Researcher: The binder covers a surface of a nuclear transport factor 2 family protein from Alteromonadales, where helices, strands and loops present aromatic side chains and arginines.

The target is MKTTRTIMASAFLSLLSVGVMAKADCTADCQLSKVNQYFDALDTVSYKGSTVADIDALIGLMHDEVKYEHVEYLANFDKPAWRRAFLRNHESGRYDSATNREIRVLRTIPGKNHVAVEYAYGFNQADGSWQRQEPRLAVFGFKEGKISLIRELW

The starting design, an 87-residue minibinder, is RRRRRELLRQLARDRGSFSDDEKLAAFQSLIRAFRSDSPDDDDDDERDMLRIFVQDVIEYIAGGGLHDVSDDLRDLARELVRLLARR

The two are predicted to dock like this:
């Protein structure tokens, strides 16, 4: 009787734990994972041999209400406009020269539903080194487990 | 002066046929021209063509472009945006 009630109580706590985990949809670890997924997808899209399917995979990380903002260039794109910018670059061959580039996340600072990110483009060299370009600052915002803001500050 | 206007018209006519290297050279030429001579405030057509060209650069950057280009080209693009913002 004691053992059976302990098992039943553990089962209830397990069910409640699953419910609580589902309601805490995207914590800091989830948000950091999505930042890394974004830069991996951007690297794939912005590379020689990329496809429209790669663009759709990148855009699929975004909330429908996403905003891409580039402060220094006064850019402000919604999801459809941002998808069109990738398509235009792809169709005009602008990615065809990108054969040794790799984007790396250097540092992250998680906040409430936002992550500040230091990242850099770089060029993989024949000697195995990665020649880093100047680091860049971006702020990522999140809504409903998806990226809802990317603000470039470089 | 008339040289940068002629270049802007040529770029507007032939926009889709330029290679990336040709676009880079055109950006450098436009920046050099505007650094040496401010946009004509009385020439609305020149300013409109420059806005179209700057918008094309902004879309290129937003779509993962210019990430492979030098800091000098990025600085030139920022200067173009600031020139247009002066009114």
């Amino acid at each position: 009787m004691k053992t059976t009630r302990t098992i039943m109580a553990s089962a209830f706590l397990s069910l409640l734990s699953v419910g609580v985990m589902a309601k805490a949809d995207c914590t800091a670890d989830c948000q950091l994972s999505k930042v890394n997924q974004y830069f991996d997808a951007l690297d794939t899209v912005s590379y020689k041999g990329s496809t429209v399917a790669d663009i759709d995979a990148l855009i699929g990380l975004m909330h429908d209400e996403v905003k891409y903002e580039h402060v220094e260039y006064l850019a402000n794109f919604d999801k459809p406009a941002w998808r069109r910018a990738f398509l235009r670059n792809h169709e005009s061959g602008r990615y065809d020269s990108a054969t040794n580039r790799e984007i790396r996340v250097l540092r992250t600072i998680p906040g409430k539903n936002h992550v500040a990110v230091e990242y850099a483009y770089g060029f993989n060299q024949a000697d195995g080194s990665w020649q880093r370009q100047e680091p860049r600052l971006a702020v990522f915002g999140f809504k409903e487990g998806k990226i809802s803001l990317i603000r470039e500050l470089w | 002066r008339r040289r940068r206007r002629e270049l802007l018209r040529q770029l507007a006519r032939d926009r889709g046929s330029f290679s990336d290297d040709e676009k880079l050279a055109a950006f450098q030429s436009l920046i050099r021209a505007f650094r040496s001579d401010s946009p004509d405030d009385d020439d609305d057509d020149e300013r409109d063509m420059l806005r179209i060209f700057v918008q094309d650069v902004i879309e290129y950057i937003a779509g993962g472009g210019l990430h492979d280009v030098s800091d000098d080209l990025r600085d030139l693009a920022r200067e173009l945006v600031r020139l247009l913002a002066r009114r």

Modeller: It makes contact mainly through helices 3 and 4 and the loop between them. All structures and binding effects here are computed, not measured.

Researcher: What comes of H67W in that loop, together with R82H in helix 4?

Modeller: Predicted affinity rises, and this candidate becomes the working design. Tryptophan keeps histidine's contact with target Y121 and also reaches W154. H82 trades a salt bridge to target E72 for a hydrogen bond to its backbone and contact with L74. Either swap could be responsible.

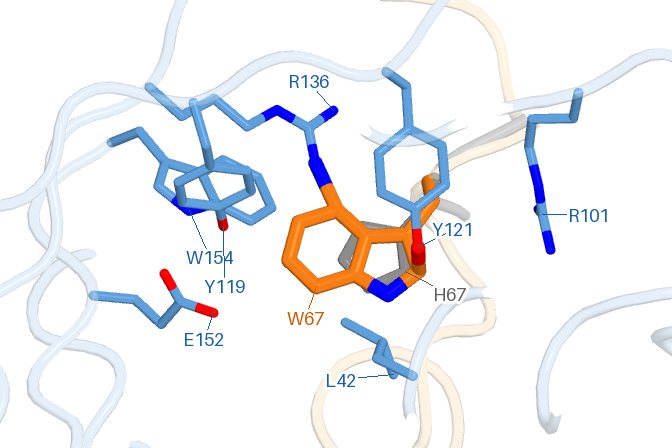
H67W near target Y121 and W154, with the old side chain gray, the new one orange and target residues blue. Throughout, dashed lines are the polar contacts of just the one model drawn; the text goes by what most predictions agree on, which may be fewer bonds.

Researcher: And W67Y with its loop neighbour D68G?

Modeller: Predicted affinity holds level, so neither is kept. Tyrosine leaves target Y121 and W154 for S97, A98, R101 and F123, while glycine loses aspartate's faint touch on F123. The loop may have alternative resting places of similar value.

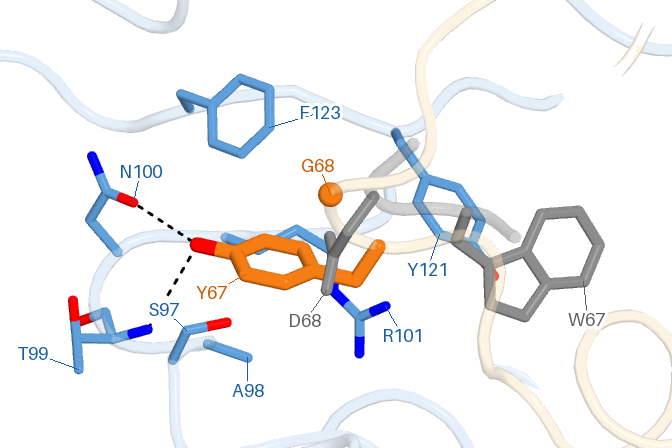
W67Y and D68G with target S97, A98, R101 and F123.

Researcher: What about R15W, in an earlier loop, with G63T in helix 3?

Modeller: Predicted affinity rises, and both carry forward. R15 sits near the like charge of target R88, whereas tryptophan has no lasting target contact. Glycine hydrogen-bonds to target N89 and Y95 through its backbone; threonine retains both partners and nestles against A85 and F86. Less repulsion and better filling are both plausible, but the pair cannot be separated.

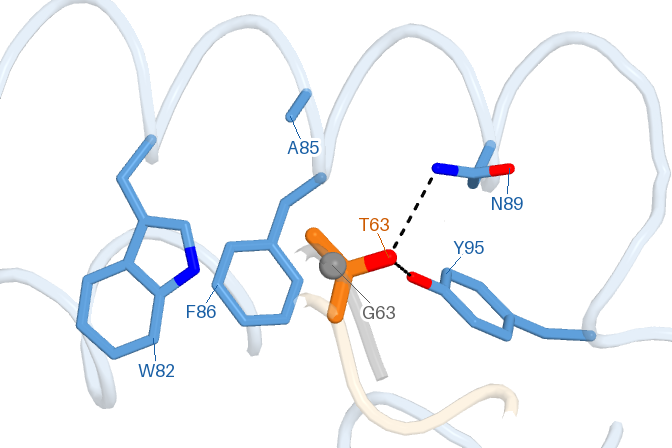
G63T among target A85, F86, N89 and Y95.

Researcher: How do K23Q in helix 2 and R78Y in helix 4 fare?

Modeller: Predicted affinity falls, and the pair is dropped. Glutamine removes a positive charge near target R94. Tyrosine, though, abandons arginine's salt bridge to target E72 and hydrogen bond to Y73, bonding to R136 and touching W154 instead. Binder D56 also loses its salt bridge to R94. The lost pairings may outweigh the gains, though neither swap is isolated.

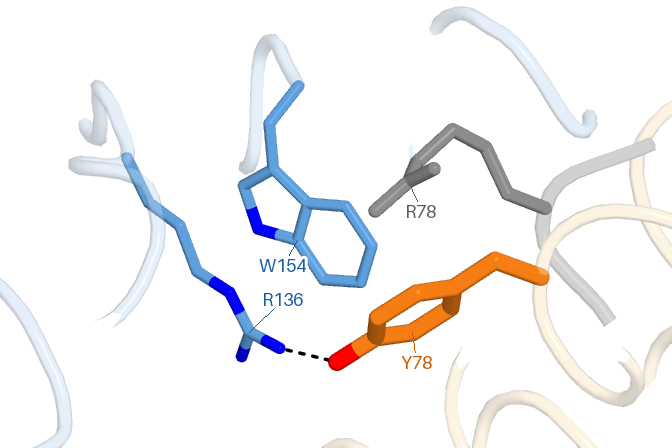
R78Y near target R136 and W154, with the old binder laid onto the new pose.

Researcher: What does Y60I do in helix 3?

Modeller: Predicted affinity is essentially unchanged, and tyrosine stays. Its ring lies against target N89, R94 and Y95, with a hydrogen bond to the R94 backbone; isoleucine keeps only contact with R94. The extra contacts seem dispensable, or are offset by changes elsewhere, such as binder I58 meeting target F77.

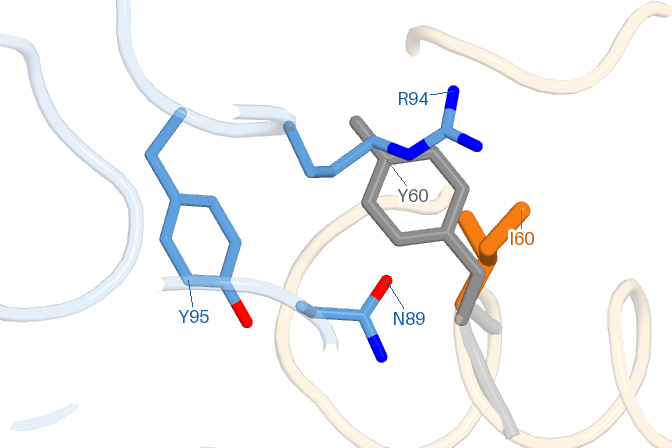
Y60I beside target N89, R94 and Y95.

Researcher: And Y60R with A62K, in the same helix?

Modeller: Predicted affinity falls sharply, so both are discarded. No reliable bound arrangement emerges, leaving no new contacts to read. Arginine would bring positive charge near target R94, and lysine would have to fit where alanine meets Y68, F77 and W82. Either could be disruptive.

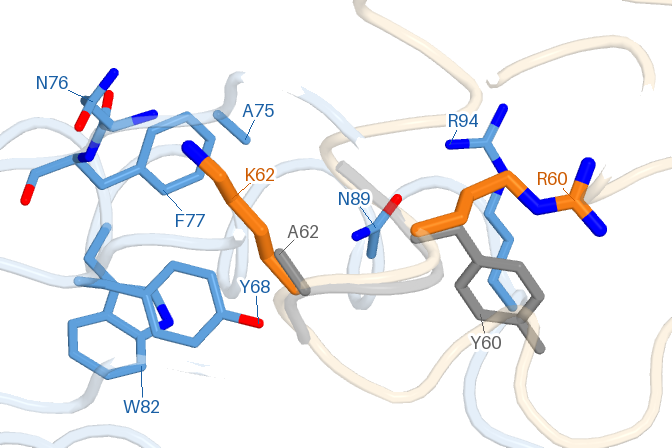
A62K and Y60R with target Y68, F77, W82 and R94.

Researcher: What happens with I58Q, also in helix 3?

Modeller: Predicted affinity rises, giving a new working design. Isoleucine simply rests against target Y73. Glutamine hydrogen-bonds to the backbone of Y73 and L74 and touches A75, so its amide probably satisfies polar groups that a hydrocarbon cannot. Binder I61 also gains contact with target H70, and the W67 backbone bonds to target Q133.

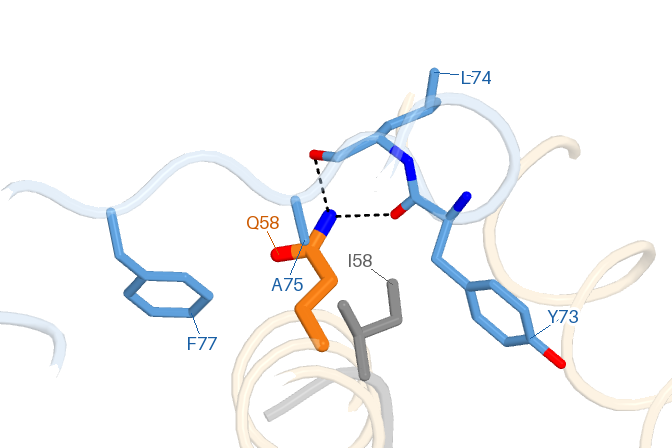
I58Q beside target Y73, L74 and A75.

Researcher: What about D56E, a little earlier in that helix?

Modeller: Here predicted affinity falls, and aspartate remains. Both acids form a salt bridge with target R94, so the local contacts do not explain it. Binder W67 loses contact with target R101, Y121 and F123, hinting that the longer side chain alters how the binder sits.

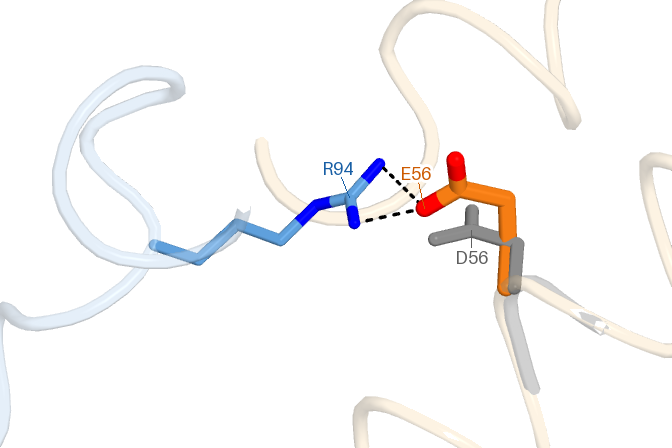
D56E beside target R94.

Researcher: How does Y60M compare?

Modeller: Predicted affinity stays about the same, and the swap is not adopted. In the current working design, tyrosine leans only on target R94, and methionine does likewise. Nonpolar contact with the arginine's long stem may be enough.

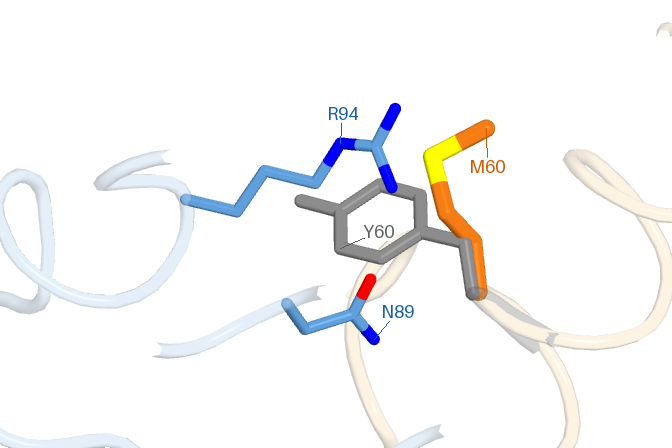
Y60M near target N89 and R94.

Researcher: And A62R by itself?

Modeller: There is a large fall in predicted affinity, so alanine stays. Arginine still meets target Y68, F77 and W82, but alanine's backbone hydrogen bond to W82 is gone, and binder I61 loses target W154. This aromatic pocket seems ill suited to a long, charged side chain, which also fits the lysine candidate.

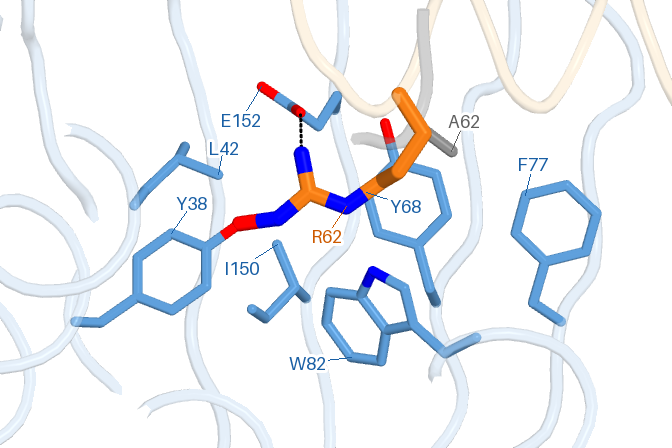
A62R among target Y68, F77 and W82.

Researcher: What does T63Y give at the next position?

Modeller: Predicted affinity falls steeply, and threonine is retained. Tyrosine loses the fit against target A85 and F86 and the hydrogen bonds to Y95, merely grazing N89 and Y95. The binder shifts, breaking D56's salt bridge to target R94. The ring is probably too bulky for a site that accommodates glycine or threonine.

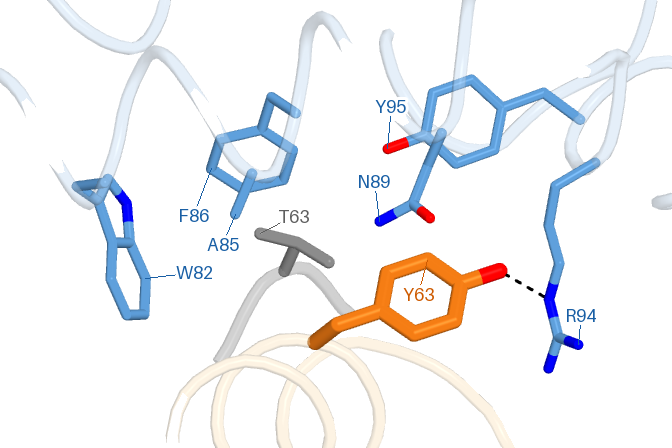
T63Y with target A85, F86, N89 and Y95.

Researcher: What about E59D, also in helix 3?

Modeller: Predicted affinity falls, leaving glutamate in place. Aspartate preserves the salt bridge to target R88 and contact with A85, but no longer reaches F77. Binder W67 loses contacts too. Glutamate's extra methylene may let it touch the ring while pairing its charge.

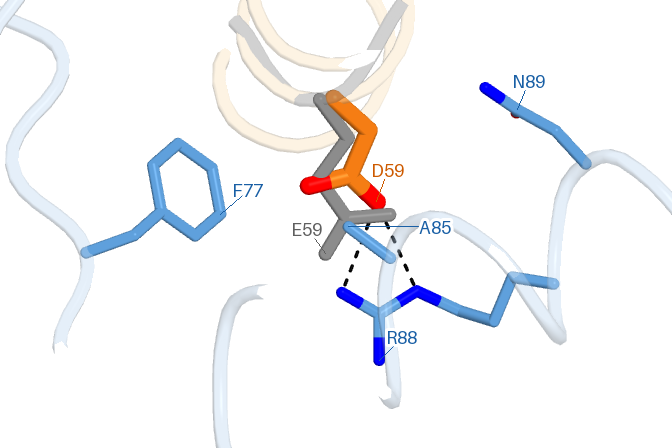
E59D near target F77, A85 and R88.

Researcher: How do Y60M and W67Y do together?

Modeller: They leave predicted affinity about level, and the working design stands. Methionine again rests on target R94. Y67 keeps tryptophan's contacts with target R101, Y121, F123 and Q133, exchanging A98 for a hydrogen bond to S97. The two aromatics appear roughly interchangeable here.

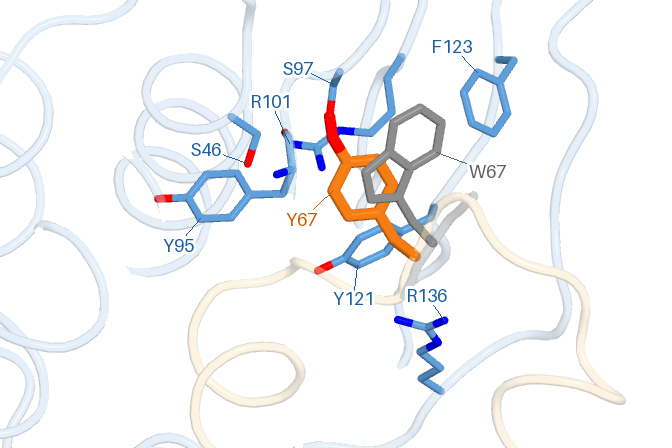
W67Y with target S97, R101, Y121 and F123.

Researcher: And R74W in helix 4?

Modeller: With that swap predicted affinity falls, so arginine stays. Tryptophan keeps the backbone hydrogen bond to target Y73, removes a like charge near R136 and lies against Y73 and W154. Those changes look favorable and do not explain the result, though binder W67 does lose its bond to target Q133.

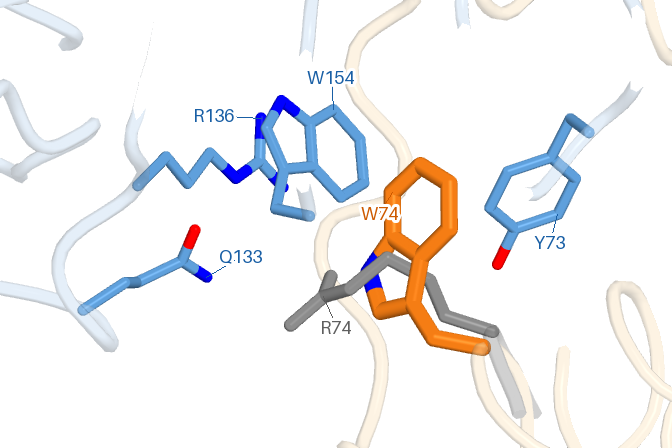
R74W among target Y73, R136 and W154.

Researcher: What comes of E59V?

Modeller: Predicted affinity falls, and the candidate is set aside. Valine touches target F77, A85 and F86 but cannot form the salt bridge to R88. The binder shifts, with I61 leaving target H70 and W154, and A62 leaving F77. Taken with aspartate, this suggests that position 59 needs both charge and reach.

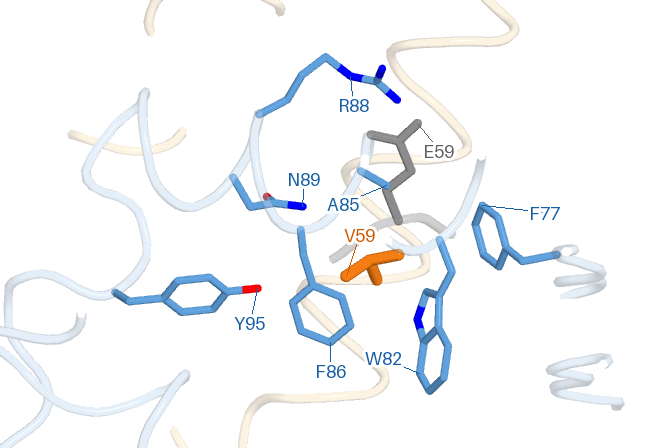
E59V with target F77, A85, F86 and R88.

Researcher: What about W67Q in the loop?

Modeller: Predicted affinity rises, and glutamine joins the working design. It gives up tryptophan's contacts with target A98, R101 and F123, keeps Y121 and the backbone bond to Q133, and adds a hydrogen bond to R136. A well-placed polar group may be worth more here than a broad ring.

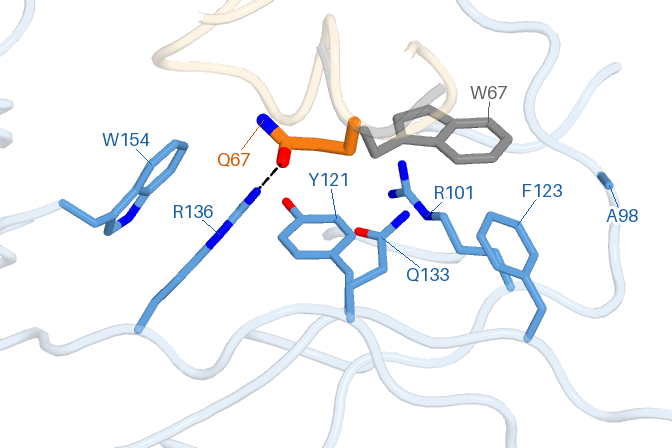
W67Q near target Y121, Q133 and R136.

Researcher: Which design comes out best overall?

Modeller: That one, carrying R15W, I58Q, G63T, H67Q and R82H relative to the start. Its predicted affinity is far higher, and its interface is modelled with confidence.

Its sequence is RRRRRELLRQLARDWGSFSDDEKLAAFQSLIRAFRSDSPDDDDDDERDMLRIFVQDVQEYIATGGLQDVSDDLRDLARELVHLLARR

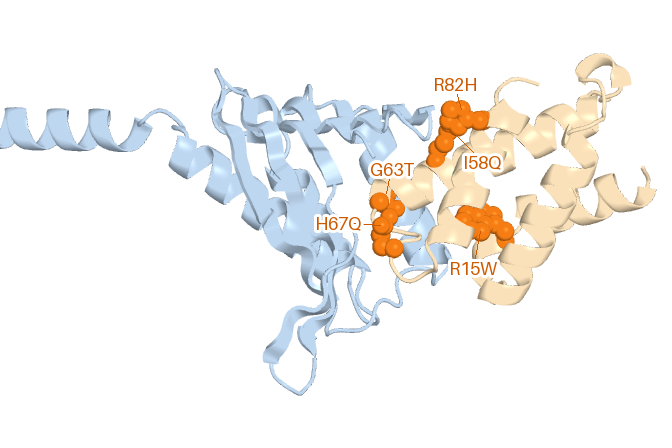
The final complex, with the target pale blue, the binder pale orange and side chains that differ from the start as orange spheres.

Researcher: So what does this target want from a binder?

Modeller: The predictions favor a closely fitting helix 3, with small side chains at its centre: A62 against target Y68, F77 and W82, and T63 against A85 and F86, bonding to N89 and Y95. They favor aspartate at binder position 56 for target R94 and glutamate at 59 for R88. Glutamine suits 58, facing the backbone of target Y73 and L74, and 67, reaching R136. Binder I61 supplies nonpolar contact with target H70, Y73 and W154, while position 60 accepts tyrosine, isoleucine or methionine.

In helix 4, binder R74, R78, V81 and H82 hold the target stretch from E72 to L74, though the preferences at 78 and 82 rest on paired swaps. The predictions argue against long, positive side chains at 62, a bulky ring at 63, changing either acid's length, removing the charge at 59, and trading the helix 4 arginines for aromatics.